# Tuning a minibinder against the helical face of GreA

The surface this binder covers is mostly helical, with charged side chains surrounding a phenylalanine and a patch of alanines. It belongs to transcription elongation factor GreA from Candidatus Dojkabacteria, and the sequence used may be just one domain. The binder is a helical protein of 68 residues. All structures and outcomes here are computed predictions, not measurements, and real binding may differ.

Target: MNQDVILTKDGLEELKKELEERKETIREKIAQDIKRASEQGDLSENAAYRASMEEKEFNENRISDLEKLISRAVVEKVNKKDSKAGLGERVMVRRKSDGAKREYVLVGDNEADPSQYKISIDSPIGQSLHGRKVGDSVMVQMPNGEEEFEILEVK

Starting binder: SEERRRRERLLKEYYRYGRGKFEAAGLPLSLKEFRKIFDEAYKKGKLRELFRPEGFKRLVEEYRRRAQ

Predicted starting complex, target first:
Amino acid sequence: MNQDVILTKDGLEELKKELEERKETIREKIAQDIKRASEQGDLSENAAYRASMEEKEFNENRISDLEKLISRAVVEKVNKKDSKAGLGERVMVRRKSDGAKREYVLVGDNEADPSQYKISIDSPIGQSLHGRKVGDSVMVQMPNGEEEFEILEVK
Amino acid sequence: SEERRRRERLLKEYYRYGRGKFEAAGLPLSLKEFRKIFDEAYKKGKLRELFRPEGFKRLVEEYRRRAQ
């Protein structure tokens, strides 16, 4: 239960901003939507009411999760002294199969966004890169099979 | 419709909420796949299972098994 949640500084600030928005703005908007839907009758209004209730449930669950994450958060310092790939660092790699360069940012599970090359440090790719230095070659388990990457930069 | 707009917004929230956790568990999931899982859960009144890691994992594995 008292497990620390390791985050980047930017990641923690994003979580705090989300929590504030959900408590101060979104919760109120959902409450108004529920009231409006409940005051209108008929079959069509039942569908809107149901959808609004589902939004409320998600928002309240997310608020609870955010409060727990923030209360357990520990901001990991960027350790530039060892030049190893770690949380919050950008890692430039070359895929040896085609020479393509990729830049990944290693983040926590709650910060991952593959479309922006933000990968969880606990994912297969993230675990393979964690702790590596410039010049290292690593085999990474991809959804399509194994690929070999060479570490070009760690920022 | 208003219901459809709210449902679409909710789909995107659940997807963004779970994306990193899915990848960390070795279950990478496209939005296209997730939409089908979401739509079924919505229809059956089981959306709260998608918020819990165990329920979500079970639904994804069940969906992929049927899709083969």

Each mutant is made from, and compared with, the working design, meaning the best sequence so far.

## R to I at position 6, R to Y at position 9, K to R at position 43

In the binder's first helix, R6 forms salt bridges with target D33 and E55 but sits near the positive R36. Binder R9 also pairs with E55, while K43 grazes target R50.

Predicted binding is improved, and this becomes the working design. I6 rests against target D33, A51, S52 and E55, and Y9 against K29 and E55. Binder E2 and R5 gain salt bridges to target R36 and D33, respectively. Isoleucine may preserve packing while removing repulsion, though its effect is not isolated.

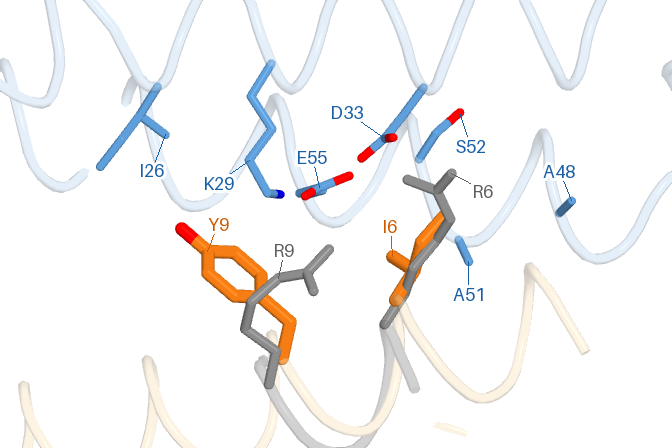
R to I at position 6 and R to Y at position 9 near target D33 and E55, with old side chains gray, new ones orange and target residues blue. These views use one predicted model apiece and draw its polar contacts as dashes; a bond that most other predictions lack is treated as absent in the text.

## Y to L at position 17, F to L at positions 22 and 51

Binder Y17 lies against target F58 and R62 and hydrogen-bonds to D65. Binder F51 touches target F58 and N61, while F22 has no consistent partner.

The mutant improves predicted binding, so all three leucines are carried forward. L17 and L51 keep those packing partners, although the hydrogen bond goes. Binder R48 now meets target E57, and R16 approaches target R62. Leucines may fit around F58 more easily than rings, but the contacts do not clearly explain the gain.

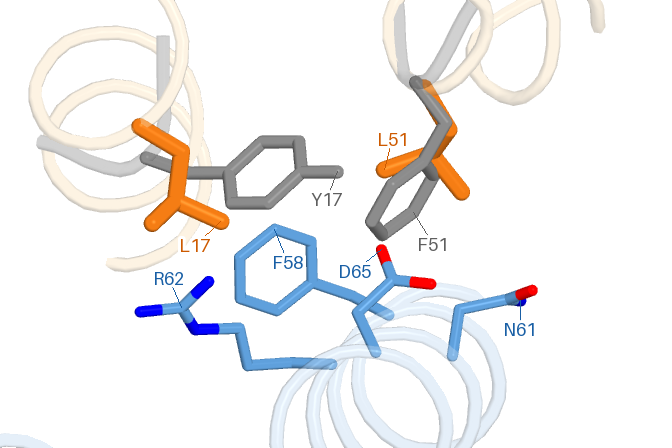
Y to L at position 17 and F to L at position 51, around target F58, N61 and R62.

## E to A at position 13, R to K at position 43

Binder E13 pairs with target R22 and leans on F58, while R43 only brushes target R50.

Predicted binding is greatly reduced, and the mutant is dropped. The binder has no reliable placement. Losing the salt bridge is the likelier cause, since the starting binder already has lysine at position 43.

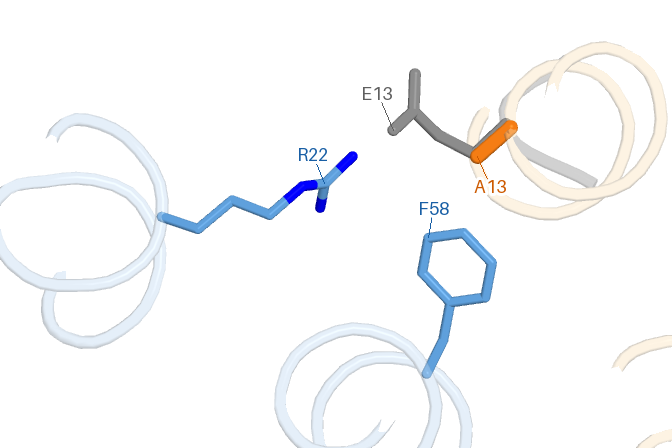
E to A at position 13, overlaid beside target R22 and F58.

## Y to P at position 9, Y to L at position 14

Binder Y9 touches target E55, and Y14 sits against target F58.

This pair sharply reduces predicted binding and is discarded. No trustworthy complex emerges. Proline lacks the backbone NH needed for helical hydrogen bonding and may distort the first helix, while leucine may cover F58 less well.

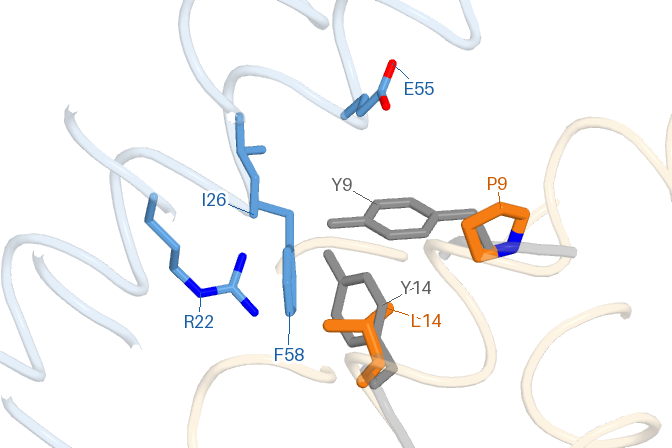
Y to P at position 9 and Y to L at position 14, overlaid near target E55 and F58.

## L to Y at position 10, L to I at position 17, R to E at position 43

Binder L10 nestles among target E54, E55 and F58. L17 meets target F58 and R62, and R43 grazes target R50.

Predicted binding is much reduced, so the working design stands. The mutant's placement is uncertain. Tyrosine may be too large for position 10, although the other replacements could contribute.

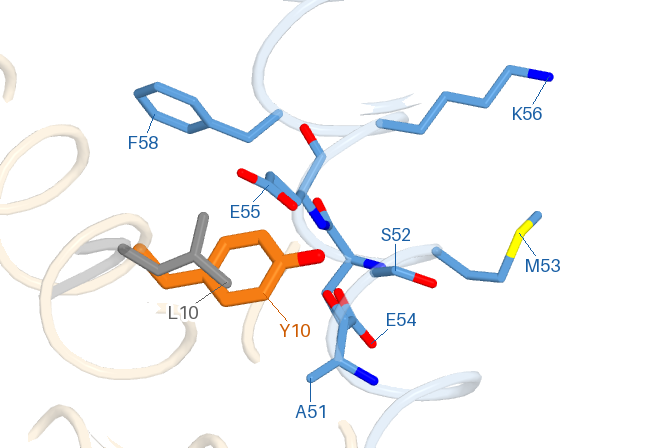
L to Y at position 10, overlaid among target E54, E55 and F58.

## Y to E at position 14, L to D at position 17, R to Y at position 43

Binder Y14 and L17 both cover target F58, whereas R43 hardly reaches target R50.

With predicted binding strongly reduced, nothing is kept. The binder docks differently: E14 and D17 have no stable contacts, and Y43 meets target P114, I119, I125 and P143, with a backbone hydrogen bond to S120. Two carboxylates probably make poor partners for the nonpolar ring of F58.

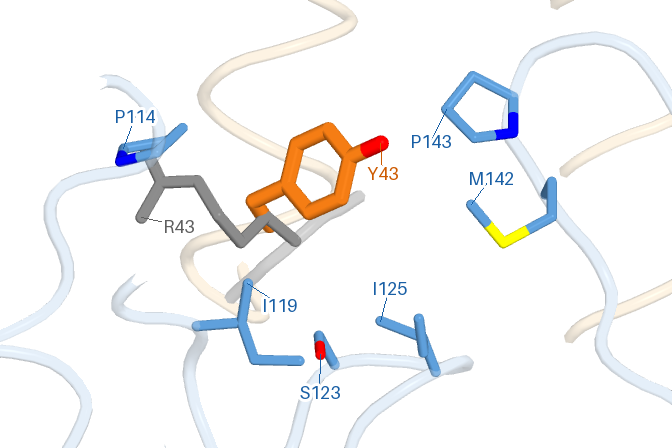
R to Y at position 43, overlaid near target P114, I119, I125 and P143.

## Y to R at position 9, G to W at position 45

Binder Y9 rests on target E55, and the loop residue G45 skims target R50.

Predicted binding is essentially unchanged, and the working design stays. R9 forms salt bridges with target D33 and E55, and W45 lies against target R50, but binder R5 loses its bridge to D33. The gains and losses may cancel.

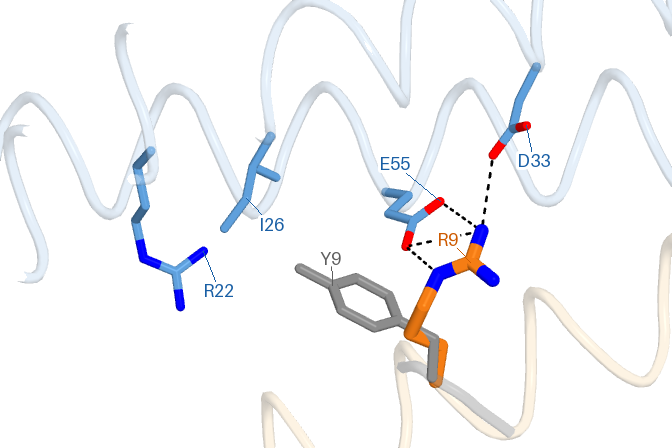
Y to R at position 9, with target D33 and E55.

## E to D at position 2, F to L at position 56

Binder E2 pairs with target R36 and touches A48, but lies near the negative D33. F56, in the binder's fourth helix, makes no lasting target contact.

Predicted binding is improved, and both replacements join the working design. D2 keeps the R36 bridge while withdrawing from D33 and A48. The shorter acid plausibly eases repulsion, though L56, still away from the target, could help through the fold.

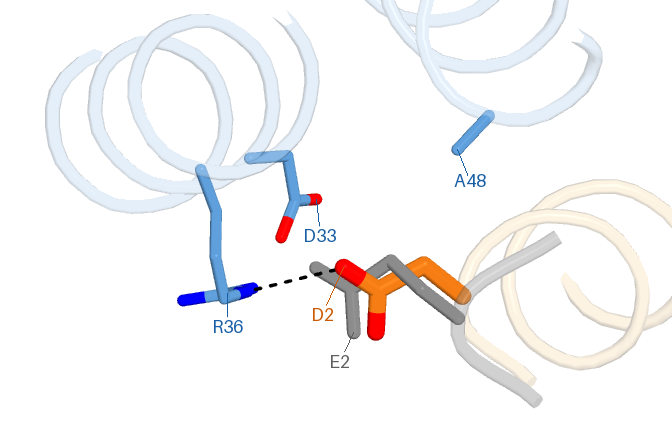
E to D at position 2, with target D33, R36 and A48.

## E to Y at position 3, R to W at position 43, L to R at position 47

Binder E3 touches target A47, R43 brushes target R50, and L47 rests on target E54.

The mutant is set aside because predicted binding is greatly reduced. Yet Y3 spreads over target A47, A48 and A51, while target E54 gains a salt bridge from R47 and a hydrogen bond from Y14. W43 has no regular partner. These contacts do not explain the loss.

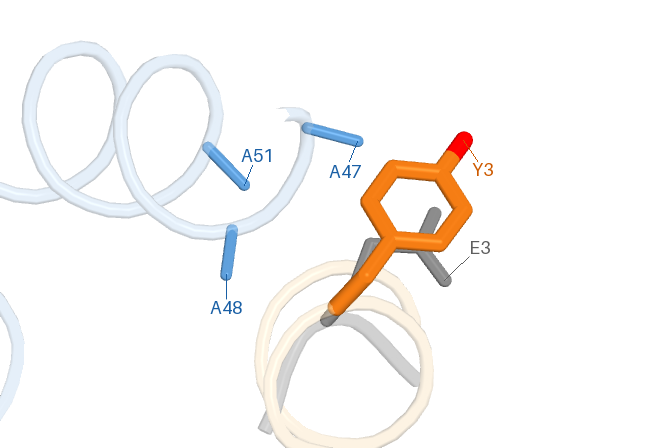
E to Y at position 3, with target A47, A48 and A51.

## Y to N at position 14, R to K at position 16, A to H at position 24

Binder Y14 contacts target F58, and R16 pairs with target E18 near R22 and R62. Binder A24 lightly touches target D109, S120 and D122 through P124.

A large reduction in predicted binding rules this mutant out. It cannot be placed reliably. Asparagine may leave F58 less covered, and histidine may crowd a space that suits alanine.

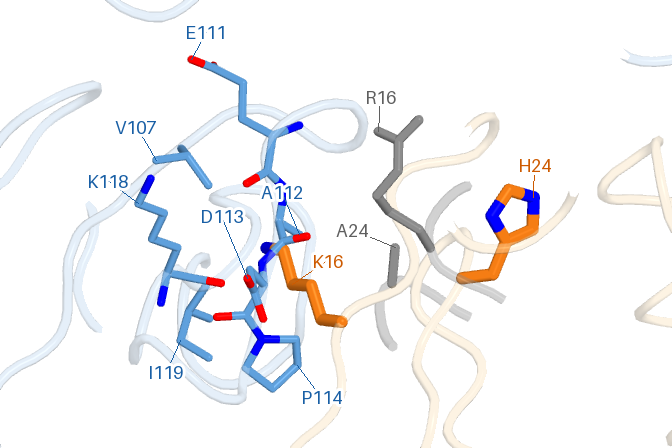
R to K at position 16 and A to H at position 24, overlaid with target A112, D113 and P114.

## E to W at position 3, R to H at position 16, R to A at position 48

Binder E3 meets target A47, while R16 and R48 form salt bridges with target E18 and E57, respectively.

Predicted binding is sharply reduced, and the working design remains. No dependable arrangement appears, perhaps because neither alanine nor a mostly neutral histidine replaces arginine's charge.

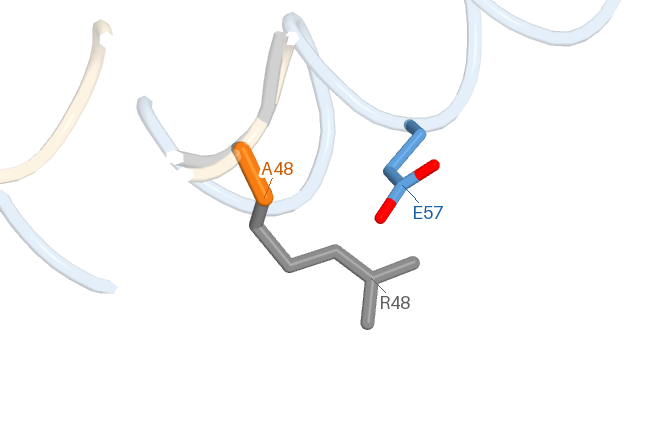
R to A at position 48, overlaid beside target E57.

## R to D at position 5, R to H at position 16, Y to D at position 42

Binder R5 pairs with target D33, and R16 with target E18. Y42 lies against target R50 and E54 and makes a backbone hydrogen bond to R50.

These replacements greatly reduce predicted binding and are dropped. The docking is unresolved, but the new aspartates would face target D33 and E54, which suggests repulsion.

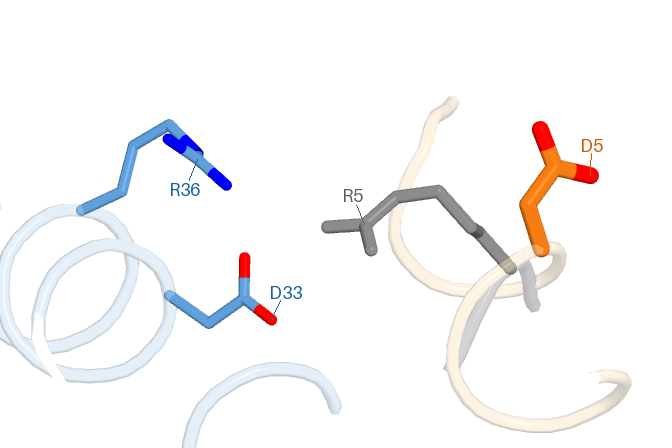
R to D at position 5, overlaid near target D33 and R36.

## D to Y at position 2, E to D at position 13, A to Q at position 24

Binder D2 and E13 pair with target R36 and R22, respectively, and A24 skims the region around target S123.

Predicted binding is heavily reduced, so none is retained. There is no convincing bound position. Tyrosine removes one charge pair, and aspartate may be too short to maintain the other.

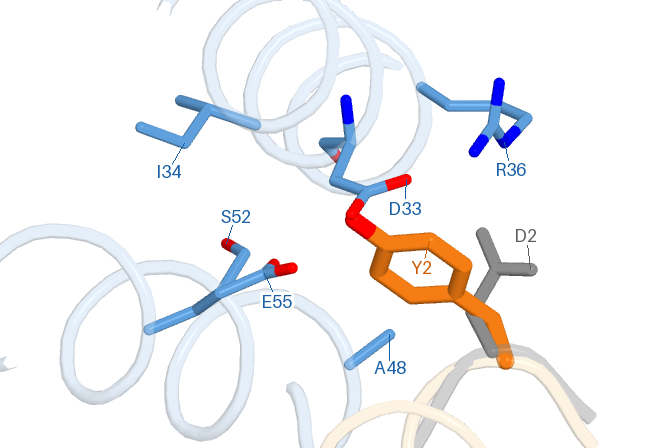
D to Y at position 2, overlaid near target D33, R36 and A48.

## E to Y at position 13, R to N at position 16, R to D at position 43

Binder E13 and R16 bridge to target R22 and E18, respectively, with R43 just reaching target R50.

The result is much reduced predicted binding, and the mutant is discarded. The binder relocates, with Y13 touching target L7 and G11 and hydrogen-bonding to T8. N16 and D43 find no steady partners. Losing both bridges may undermine the original orientation.

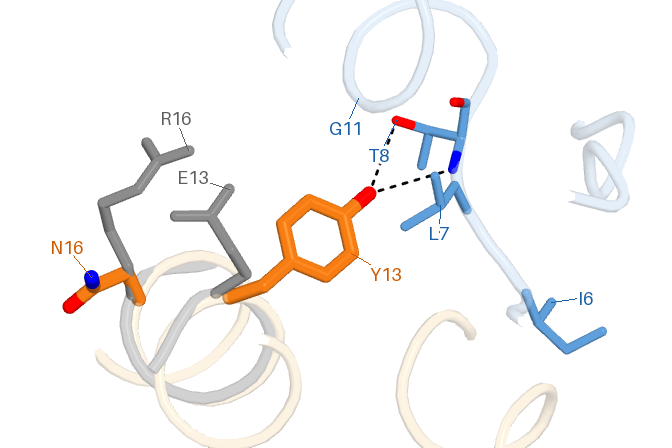
E to Y at position 13 and R to N at position 16, overlaid with target L7, T8 and G11.

## I to R at position 6, R to P at position 48, E to Y at position 49

Binder I6 fits against target D33, A51, S52 and E55. R48 pairs with target E57, while E49 has no consistent contact.

Predicted binding is strongly reduced, leaving the working design in place. The modelled complex is unreliable. Proline removes a salt bridge and may disrupt the third helix, while R6 may restore repulsion with target R36.

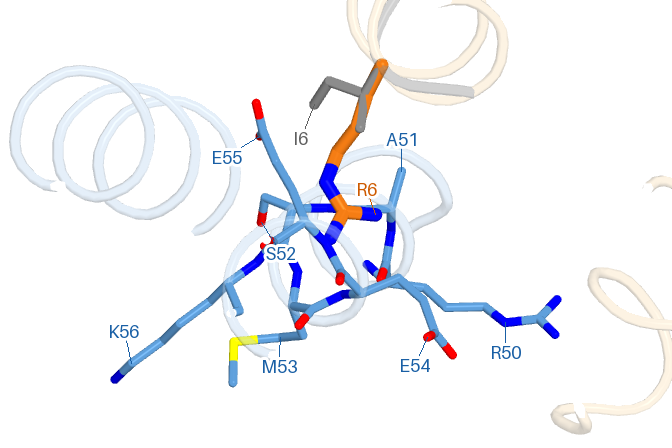
I to R at position 6, overlaid near target A51, S52 and E55.

## E to D at position 3, L to V at position 47, R to V at position 48

Binder E3, L47 and R48 contact target A47, E54 and E57, respectively.

Shortening all three greatly reduces predicted binding, and none carries forward. No clear docking emerges. Valine cannot form the E57 salt bridge, and two adjacent beta-branched residues may weaken the helix.

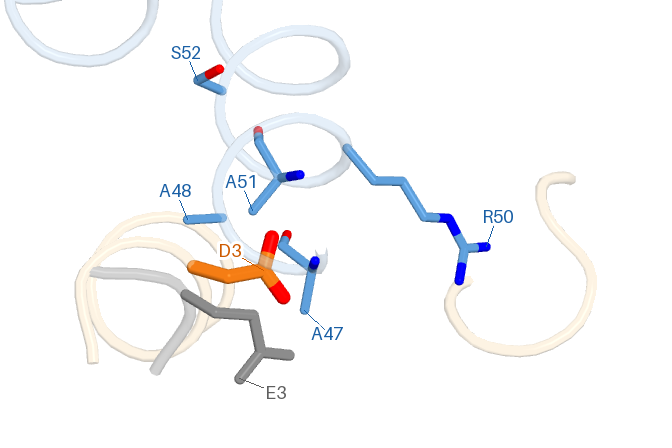
E to D at position 3, overlaid near target A47 and A48.

## I to W at position 6, E to F at position 13, Y to Q at position 42

Binder I6 sits by target A51 and S52, E13 pairs with target R22, and Y42 covers target R50 and E54.

Predicted binding is severely reduced, and the mutant is dropped. Its position is uncertain. Crowding by tryptophan, the missing salt bridge and lost aromatic packing are all plausible causes.

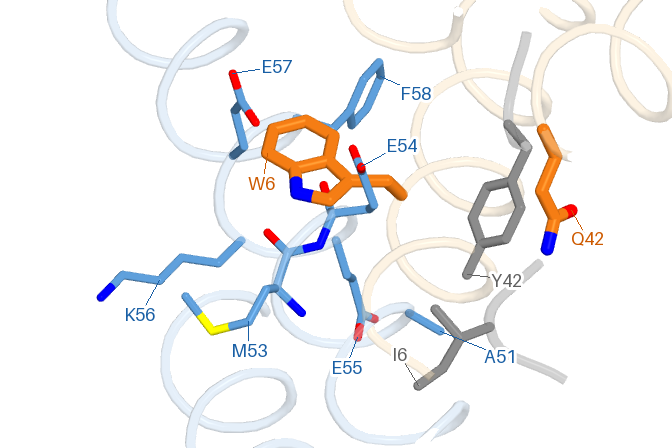
I to W at position 6 and Y to Q at position 42, overlaid with target A51, E54 and E55.

## E to Y at position 3, I to L at position 6, Y to H at position 14

Binder E3 and I6 cover the patch around target A47 and A51, and Y14 touches target F58.

The working design stays, as predicted binding is far reduced. No new contacts can be trusted. Histidine may be too polar for F58, though Y3 also appears in an earlier unfavorable mutant.

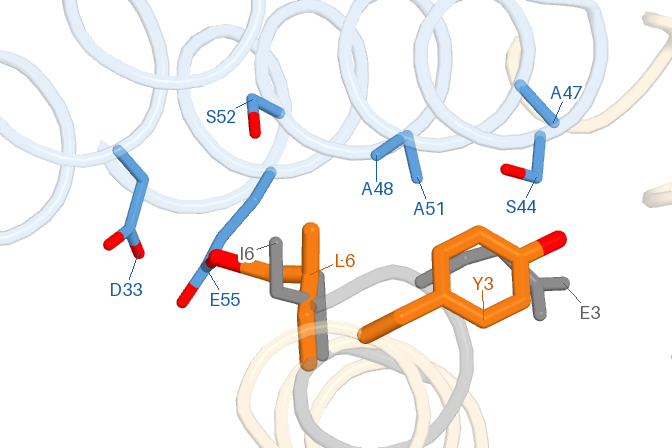
I to L at position 6 and E to Y at position 3, with target A47, A51 and S52.

## E to S at position 13, L to K at position 47

Binder E13 contacts target R22 and F58, and L47 leans on target E54.

Predicted binding is greatly reduced, and neither replacement is kept. The binder lacks a settled placement. Serine cannot form the R22 salt bridge, and lysine, like arginine earlier, may be a poor substitute for leucine despite the nearby acid.

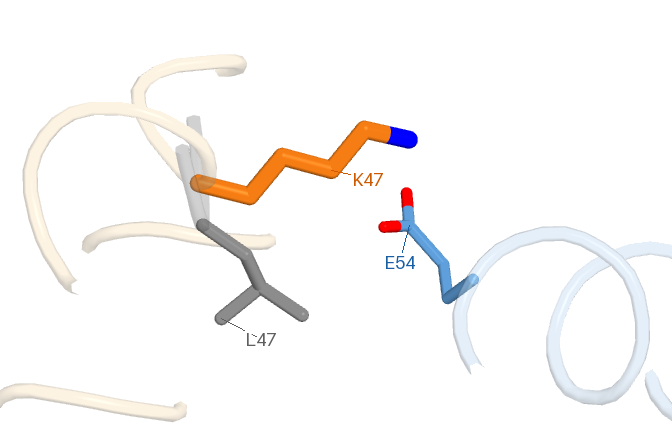
L to K at position 47, overlaid beside target E54.

## The final design and what this surface wants

The best design combines the replacements at positions 6, 9 and 43 from the first mutant, the leucines at 17, 22 and 51, and D2 with L56. Its predicted binding is greatly improved over the start, and its interface is modelled with confidence.

Final binder: SDERRIREYLLKEYYRLGRGKLEAAGLPLSLKEFRKIFDEAYRKGKLRELLRPEGLKRLVEEYRRRAQ

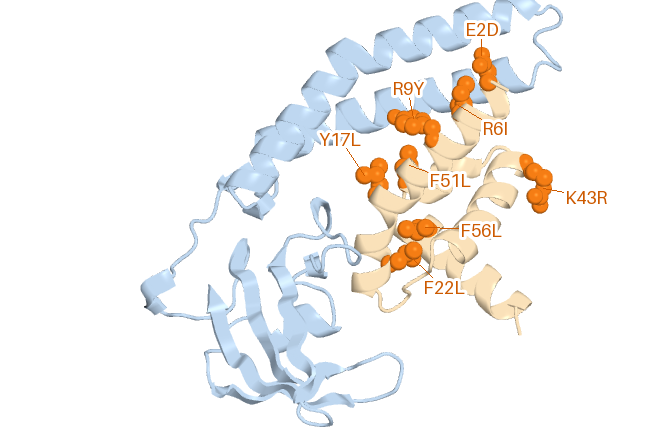
The final complex, with the target pale blue, the binder pale orange and side chains that differ from the start as orange spheres.

The predictions favor hydrophobic cover around target F58, supplied by binder L10, Y14, L17 and L51. Alongside it, they favor isoleucine at position 6 against target A51 and S52, with binder Y42 and L47 against target E54.

Around that packing, they favor matched charges: binder D2 with target R36, R5 with target D33, E13 with target R22, R16 with target E18, and R48 with target E57. Position 9 appears to accept tyrosine or arginine, whereas every mutant that replaces E13 or Y14 has much reduced predicted binding.

The predictions argue against helical prolines, acids at positions 14 and 17, and added bulk at positions 6, 10 and 24. Extra contacts alone do not ensure a gain. Because every mutant changes several residues, these preferences for individual positions remain inferences.